# Tuning a nanobody against an anti-sigma factor antagonist

The target is a bacterial anti-sigma factor antagonist, from a family that helps regulate which genes are transcribed. The site lies toward the C-terminal end of the chain shown, where a loop runs into a helix carrying acidic side chains.

Target sequence: MELITEKQSEVVVFKLKGRLDALTAPEFEQKCLKWLETGESRFAVDLGELEYISSAGIRSILLIAKRLKAQDGGLAFSRISGMVEKVFNIAGIYSLFPMCASLDEAAAQLKP

Starting nanobody: EVQLVESGGGLVQAGGSLRLSCVASGIDVELNYMAWYRQPPGNERDWVATIKGERTYYADSVKGRFTVSRDNAKNTLYLQMNSLEPEDTATYYCWDSYNRIWGQGTLVTVSS

In silico complex, binder last:
């Protein structure tokens, strides 16, 4: 999995490429927890190049979402499609998050 | 079947106003998260505005000039555009987050 992350104004951006599964979810979690430790609480995650997500990946997203909410923040996604969208729907979590057509829209919905 | 049809585009002079409509069928605009995007000539689609329930969100470039709204009885999304400038020239699209469907677009040309 390739992962790019950076702070953009009041929001931390993540761009994921490849697979978010039991082998790669720990890297995603550690990057998120590191940002949380610095006081960041608003994450926008672009899924446009993510090809696959497993139950382990879903568990990681829910863990991070819970931690962000505890800090009065949130998690939003951009460009969900294909198999990843189907897994979000099957897991019953699609409607829990802003699902945007662009990262700019996702970041805007996270700002106070 | 879900269908989005934009209208109201045209030629307008700088400083003028225009109201775009997006008529939806097969979905309920009141319950859906919907957005306006625009594609300037030769460029990528840019986010303009989003409406979800009572909340509205705007790109910085249009804040204070554009207003997104809906008419639930007509199942229609609106974009009121005021104080138009030549850089607002673009094809404007409505977007439905639930079905991830674009309309066909309506062209707005702002002349100086």
């Amino acid at each position: 999995m390739e992962l790019i992350t950076e702070k953009q104004s009041e929001v931390v951006v993540f761009k994921l490429k490849g697979r978010l599964d039991a082998l790669t979810a720990p890297e995603f979690e550690q990057k998120c927890l590191k940002w949380l430790e610095t006081g960041e609480s608003r994450f926008a995650v672009d899924l446009g190049e993510l090809e696959y997500i497993s139950s382990a990946g879903i568990r990681s997203i829910l863990l991070i979402a819970k931690r962000l909410k505890a800090q009065d923040g949130g998690l939003a996604f951009s460009r969900i499609s294909g198999m990843v969208e189907k897994v979000f729907n099957i897991a019953g979590i699609y409607s829990l998050f802003p699902m945007c057509a662009s990262l700019d829209e996702a970041a805007a919905q996270l700002k106070p | 079947e879900v269908q989005l049809v934009e209208s109201g585009g045209g030629l307008v002079q700088a400083g003028g106003s225009l109201r775009l409509s997006c008529v939806a069928s097969g979905i309920d605009v009141e319950l859906n998260y919907m957005a306006w995007y625009r594609q300037p000539p030769g460029n990528e689609r840019d986010w303009v505005a989003t409406i979800k329930g009572e909340r509205t969100y705007y790109a910085d470039s249009v804040k204070g000039r554009f207003t997104v709204s809906r008419d639930n009885a007509k199942n229609t999304l609106y974009l009121q555009m005021n104080s138009l400038e030549p850089e607002d020239t673009a094809t404007y699209y409505c977007w439905d987050s639930y079905n991830r469907i674009w309309g066909q677009g309506t062209l707005v040309t702002v002349s100086s």

Numbering runs sequentially along each chain, without an antibody numbering scheme. All structures and outcomes here come from computation, not from measurement.

At the start, the nanobody's Y33, Y37 and T50 hydrogen-bond to the target's E105. Framework residues W47 and W102 rest against the helix and the loop before it, with W95 alongside. In CDR2, Y57 lies against the target's A108 and Q109, while S97 and R100 in CDR3 reach toward its Y94 and E85. Every change is made to the nanobody, starting from the running best.

## Trial 1: S97M and R100K

With S97M and R100K, binding drops, per the model. S97 had hydrogen-bonded to the backbone of the target's M99 and, through its own backbone, to Y94. R100 had a salt bridge to E85 and a hydrogen bond to Y94. The variant has no reliable placement, and either change could be responsible.

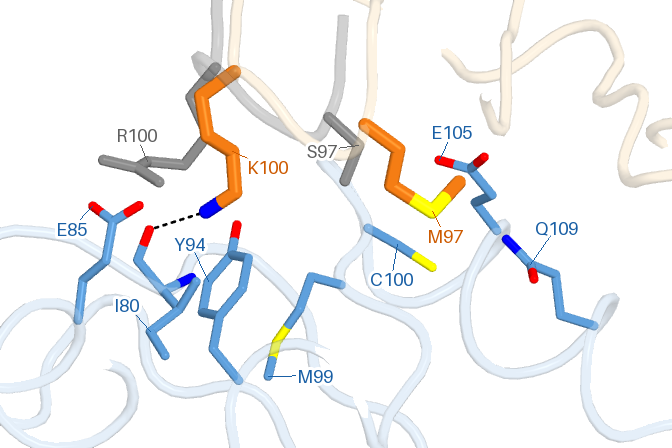
S97M and R100K near the target's E85, Y94 and M99, with old side chains in gray, new ones in orange and target residues in blue. These views use one predicted model apiece and draw its polar contacts as dashes; the text follows the consensus of the predictions, so the two can differ.

## Trial 2: Y57H

Y57H leaves the binder neither more nor less potent in the prediction. Histidine keeps tyrosine's contact with the target's A108 and trades Q109 for K111. Elsewhere, W95 gains a hydrogen bond to the target's E105, while the bonds from T50 to E105 and from S97 to Y94 disappear. The starting design stays.

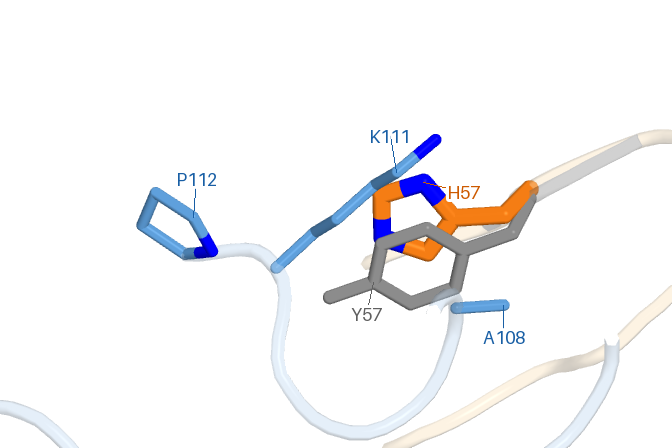
Y57H beside the target's A108, K111 and P112, with the old binder overlaid on the new pose.

## Trial 3: R100N

For R100N, predicted binding improves relative to the running best. Arginine's links to the target's E85 and Y94 give way to a hydrogen bond from asparagine to the backbone of I80. The binder's K52 also gains a hydrogen bond to Q109, and W95 settles against M99. A short, neutral amide may let CDR3 sit more snugly, outweighing the lost salt bridge. R100N is carried forward.

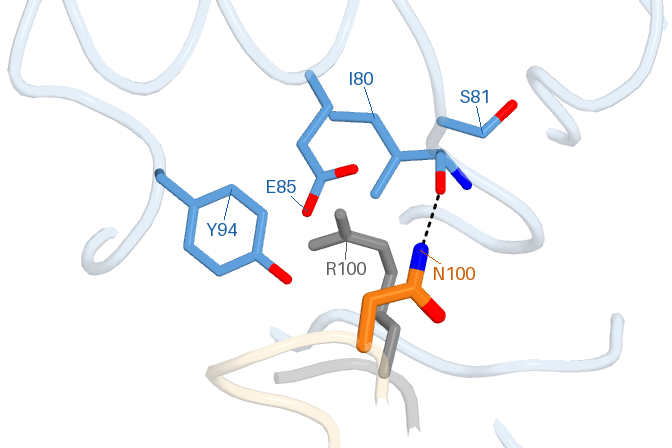
R100N among the target's I80, S81, E85 and Y94.

## Trial 4: Y57H

The Y57H variant, now built on N100, is predicted to bind far worse. Tyrosine lay against the target's A108 and Q109, but histidine only grazes A108. The binder also loses Y37's packing against E105 and both gains just made by K52 and W95. A swap that was neutral before is costly here, so its effect seems to depend on the rest of the binder.

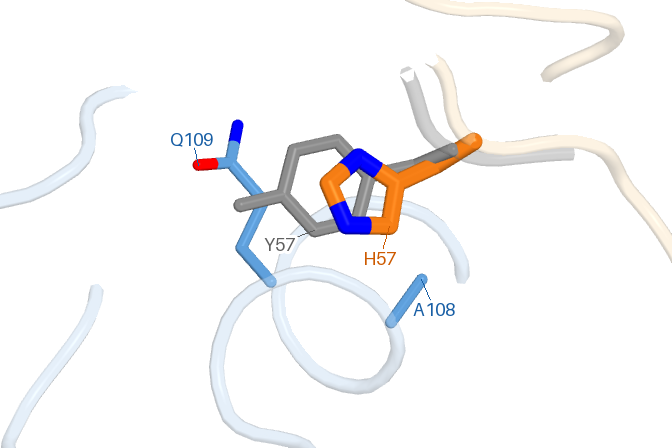
Y57H next to the target's A108 and Q109.

## Trial 5: K52S, Y57Q and N100D

With K52S, Y57Q and N100D, modelled binding falls sharply, and no dependable pose emerges. The old residues supplied a hydrogen bond to the target's Q109, a ring against A108 and Q109, and a hydrogen bond to the I80 backbone. Aspartate cannot donate that last bond and brings negative charge near E85, though the three changes cannot be separated.

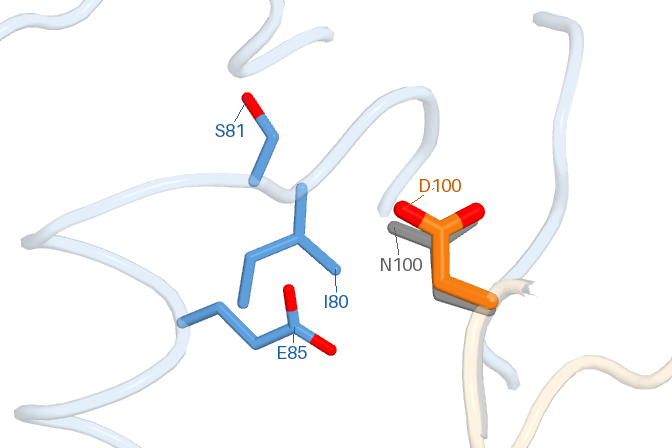
N100D by the target's I80, S81 and E85, overlaid on the earlier pose.

## Trial 6: T50K

T50K makes the binder far less potent in the prediction. Threonine both touched and hydrogen-bonded to the target's E105, whereas the lysine variant cannot be placed with confidence. Lysine might look like a natural partner for glutamate, but it is probably too long for a spot that threonine already reaches.

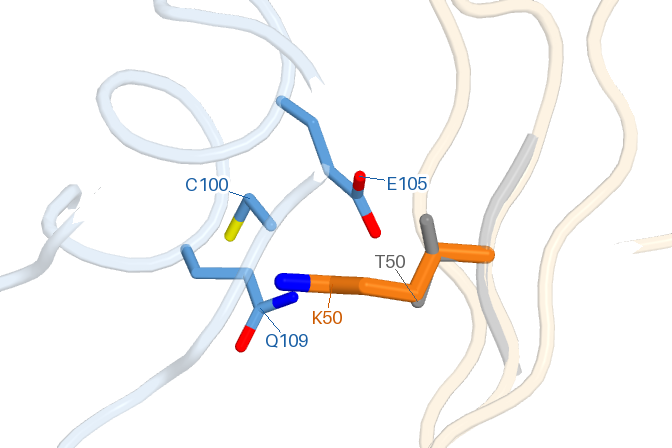
T50K near the target's C100, E105 and Q109, overlaid on the earlier pose.

## Trial 7: N100F

For N100F, predicted binding deteriorates badly against the running best. Phenylalanine has no polar group to replace asparagine's bond to the target's I80 backbone, and the model finds no convincing pose. Both arginine and asparagine made hydrogen bonds here, which suggests that this spot needs a polar side chain.

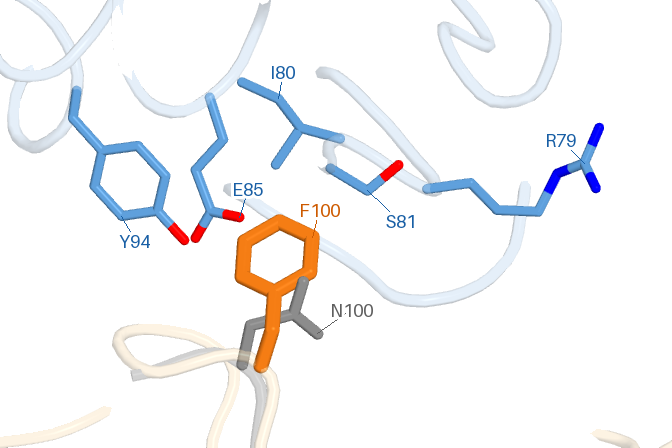
N100F among the target's I80, S81, E85 and Y94, overlaid on the earlier pose.

## Trial 8: A35L

The A35L variant is expected to bind much worse. This CDR1 alanine only brushes the target's E105, and with leucine the binder's placement becomes uncertain. The larger side chain may crowd the glutamate or the binder residues that hold it.

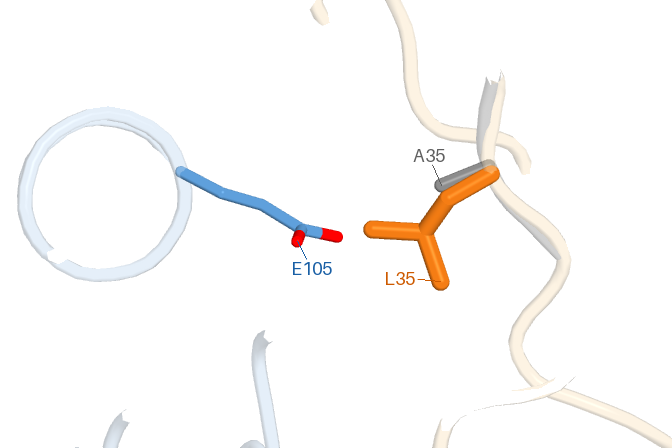
A35L beside the target's E105, overlaid on the earlier pose.

## Trial 9: A35G

With A35G, binding drops steeply, per the model. Glycine loses alanine's light touch on the target's E105, Y37 stops packing against that glutamate, and N100 loses its bond to I80. Since both larger and smaller residues fare poorly, alanine's methyl group may be just the size to support this face of the nanobody.

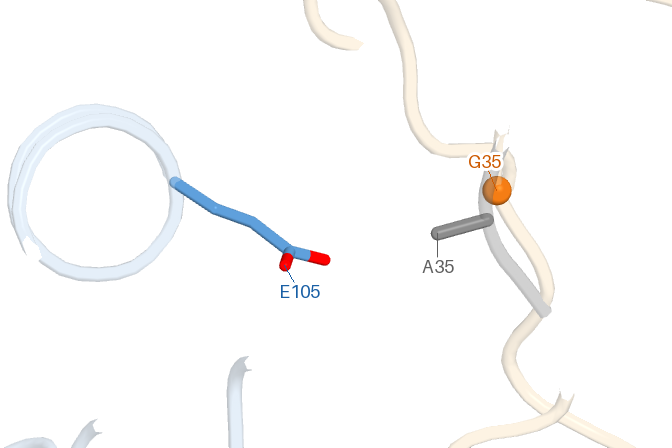
A35G beside the target's E105.

## Trial 10: Y57I, S97D and Y98M

Y57I, S97D and Y98M render the binder far less potent, as modelled, with no trustworthy pose. Previously, Y57 covered the target's A108 and Q109, S97's backbone bonded to Y94, and Y98 grazed Y94. Both ends of the interface change at once, so the blame cannot be assigned.

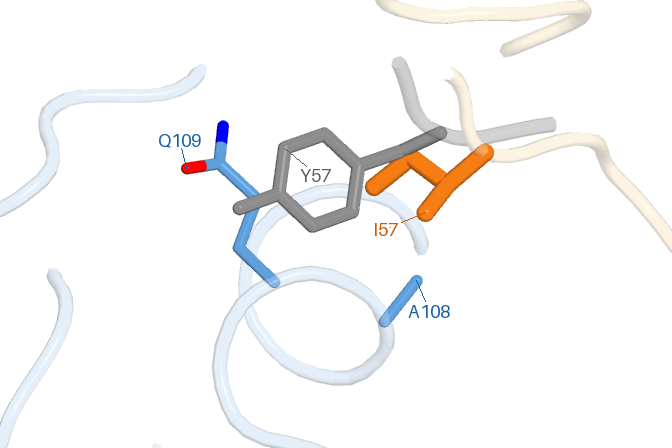
Y57I next to the target's A108 and Q109.

## Trial 11: K52Q

For K52Q, computed binding falls far below the running best. Lysine hydrogen-bonded to the target's Q109, but glutamine makes no lasting contact, and the distant bond from N100 to I80 goes too. Glutamine can form hydrogen bonds, so lysine's reach or charge may be what counts.

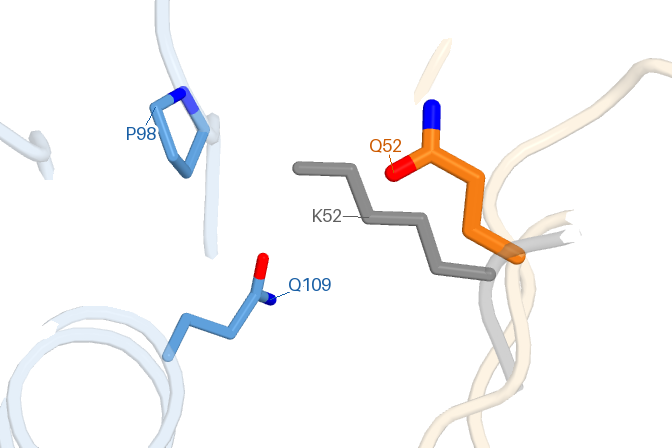
K52Q near the target's P98 and Q109.

## Trial 12: Y33M

The Y33M variant is predicted to bind better. In the running best, Y33 no longer has its original hydrogen bonds or any steady target contact. Methionine lightly touches the target's M99, C100, E105 and Q109, although K52 loses its bond to Q109. A flexible side chain may fit this space more easily than a rigid ring. Y33M is kept.

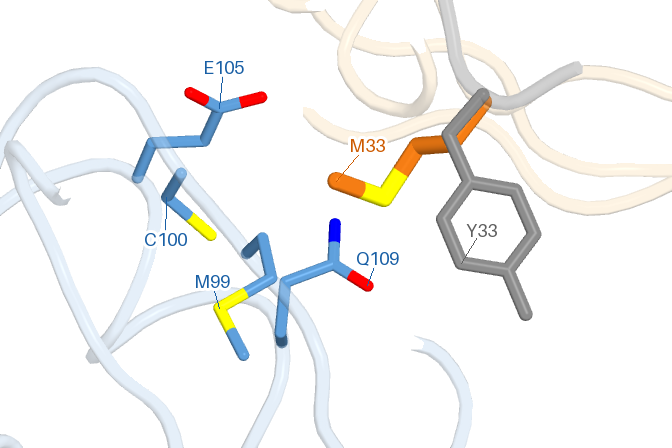
Y33M among the target's M99, C100, E105 and Q109.

## Trial 13: A35G and T50G

With A35G and T50G, predicted binding plunges, and the pose is unresolved. Both old side chains met the target's E105, alanine lightly and threonine with a hydrogen bond. A35G was already damaging alone, so the cost of T50G itself is unknown.

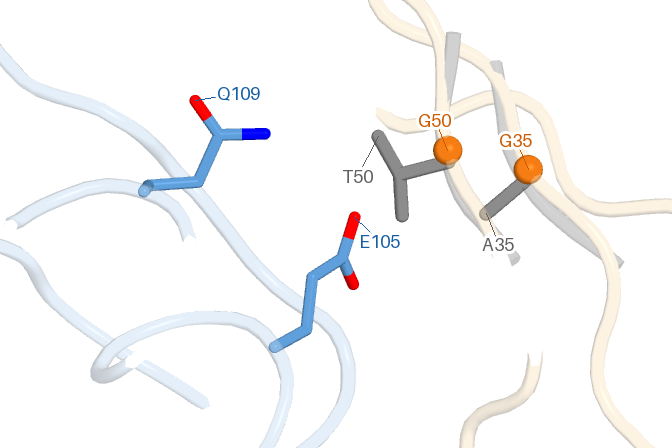
A35G and T50G near the target's E105 and Q109.

## Trial 14: Y98W and N100F

Y98W and N100F make the binder much less potent in the model, which cannot place it reliably. Tryptophan enlarges a residue that only skimmed the target's Y94, while phenylalanine again removes the bond to I80. Given its earlier result, N100F could account for the loss alone.

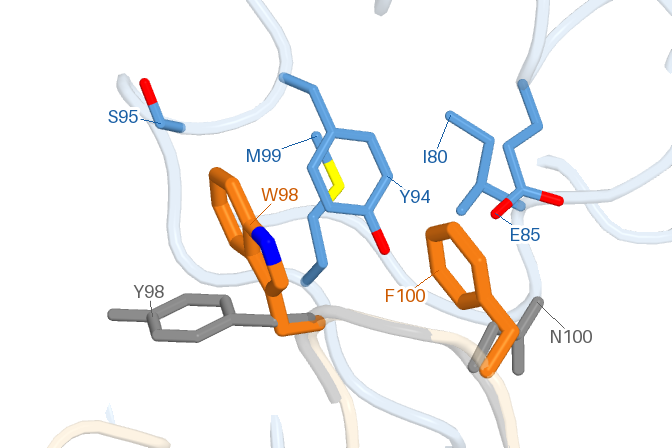
Y98W and N100F near the target's I80, E85 and Y94, overlaid on the earlier pose.

## Trial 15: K52L

For K52L, predicted binding deteriorates sharply, leaving no credible pose. By now lysine only grazes the target's Q109, so a lost hydrogen bond cannot be the explanation. Leucine, like glutamine, is shorter and uncharged, and a positive charge may help near this acidic helix.

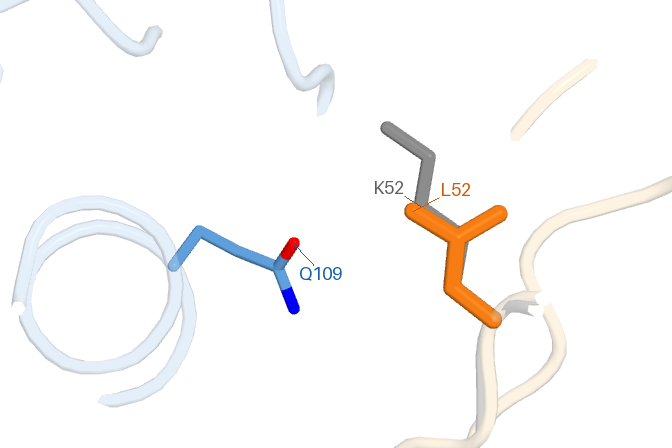
K52L beside the target's Q109, overlaid on the earlier pose.

## Trial 16: S97I

The S97I variant is expected to bind worse. Serine bonded to the target's M99 backbone and, through its own backbone, to Y94. With isoleucine, the binder adopts a different pose, and the new side chain rests on the target's G92. A small hydroxyl-bearing residue seems to hold CDR3 in register, consistent with the poor showing of variants containing methionine or aspartate here.

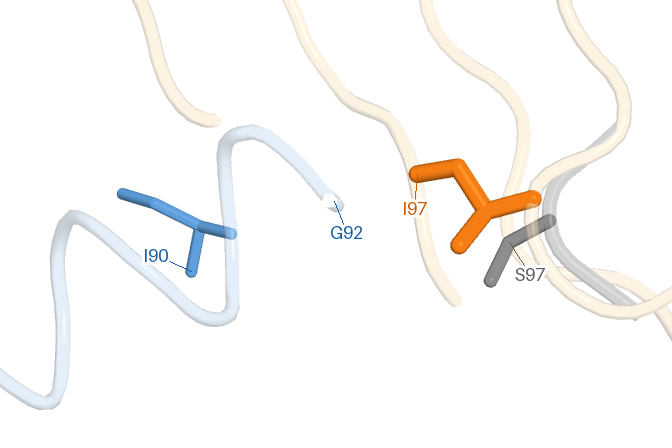
S97I near the target's I90 and G92, with the old binder overlaid on the new pose.

## Trial 17: T56I and Y98P

With T56I and Y98P, binding rises, per the model. Neither residue at position 56 steadily touches the target, and proline brushes its Y94 just as tyrosine did. The contacts do not explain the gain, though altered loop shape might. Both changes are carried forward.

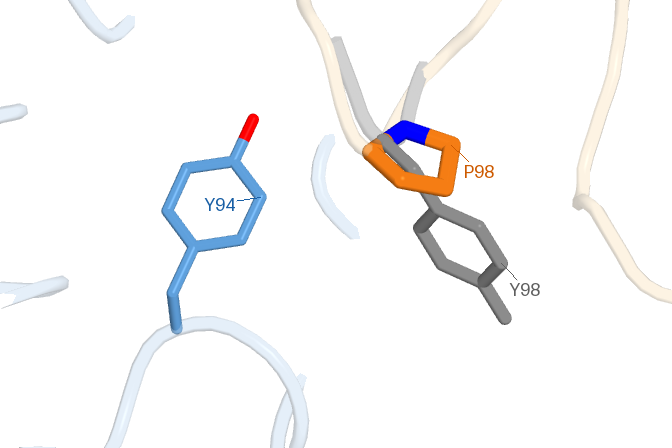
Y98P beside the target's Y94.

## Trial 18: R55L

R55L renders the binder far less potent in the prediction, with no well-defined pose. This CDR2 arginine had no steady target contact, so the contacts offer no explanation. Its charge or its influence on the loop may matter.

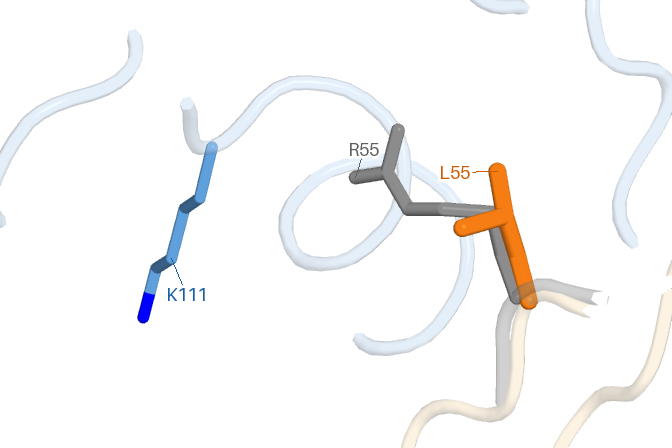
R55L near the target's K111, overlaid on the earlier pose.

## Trial 19: E30G, Y57H and P98A

For E30G, Y57H and P98A, predicted binding improves on the running best. Position 30 makes no steady contact before or after, and alanine grazes the target's Y94 as proline did. Histidine keeps tyrosine's packing against A108 and now hydrogen-bonds to both the A108 backbone and Q109. Those bonds could help, but Y57H alone never improved an earlier design, and the credit belongs to the set. All three are kept.

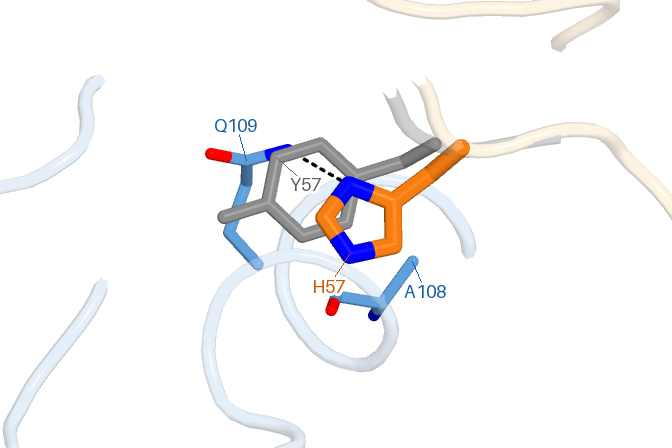
Y57H next to the target's A108 and Q109.

## The resulting design

The overall best comes from trial 19 and differs from the start by E30G, Y33M, T56I, Y57H, Y98A and R100N. It is predicted to bind far better than the starting nanobody, with a confidently modelled interface.

Final nanobody: EVQLVESGGGLVQAGGSLRLSCVASGIDVGLNMMAWYRQPPGNERDWVATIKGERIHYADSVKGRFTVSRDNAKNTLYLQMNSLEPEDTATYYCWDSANNIWGQGTLVTVSS

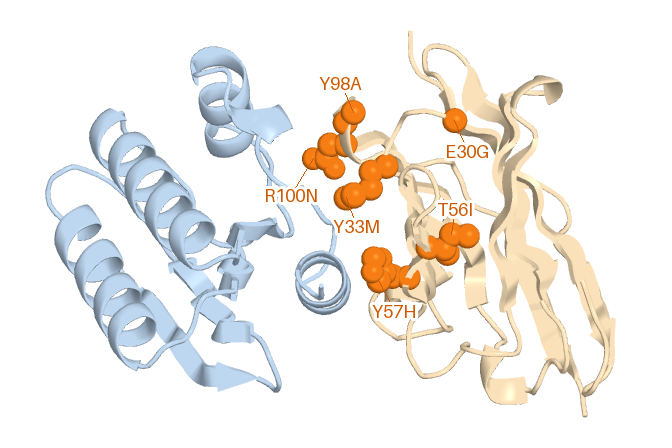
The final complex, with the target in pale blue, the binder in pale orange and side chains that differ from the start as orange spheres.

## What this target wants

The predictions favor a close fit around the target's E105. The binder's Y37 and T50 hydrogen-bond to it, with Y37 also bonding to A101 and S102, and A35 appears to be the right size nearby. W47 covers the target's D104, E105 and A108, W95 lies along M99 to A101, and W102 adds contact with A101. These four aromatics were never varied, so their importance is inferred from contacts.

In CDR3, the predictions favor small polar side chains that can bond to the target's backbone: S97 for M99, and N100 for I80. In the final design, N100 also bonds to E85. Position 98 accommodates proline or alanine.

Toward the end of the helix, they favor flexible M33 against the target's Q109 and a ring at position 57 against A108, with histidine useful only in some settings. K52 and R55 are worth keeping, and R55 ultimately bonds to the backbone of the target's P112.

The changes to avoid, by these predictions, are resizing A35, putting lysine at 50, placing bulky hydrophobic residues at 97 or 100, and removing the positive charges at 52 and 55, even when they seem to contribute little direct contact.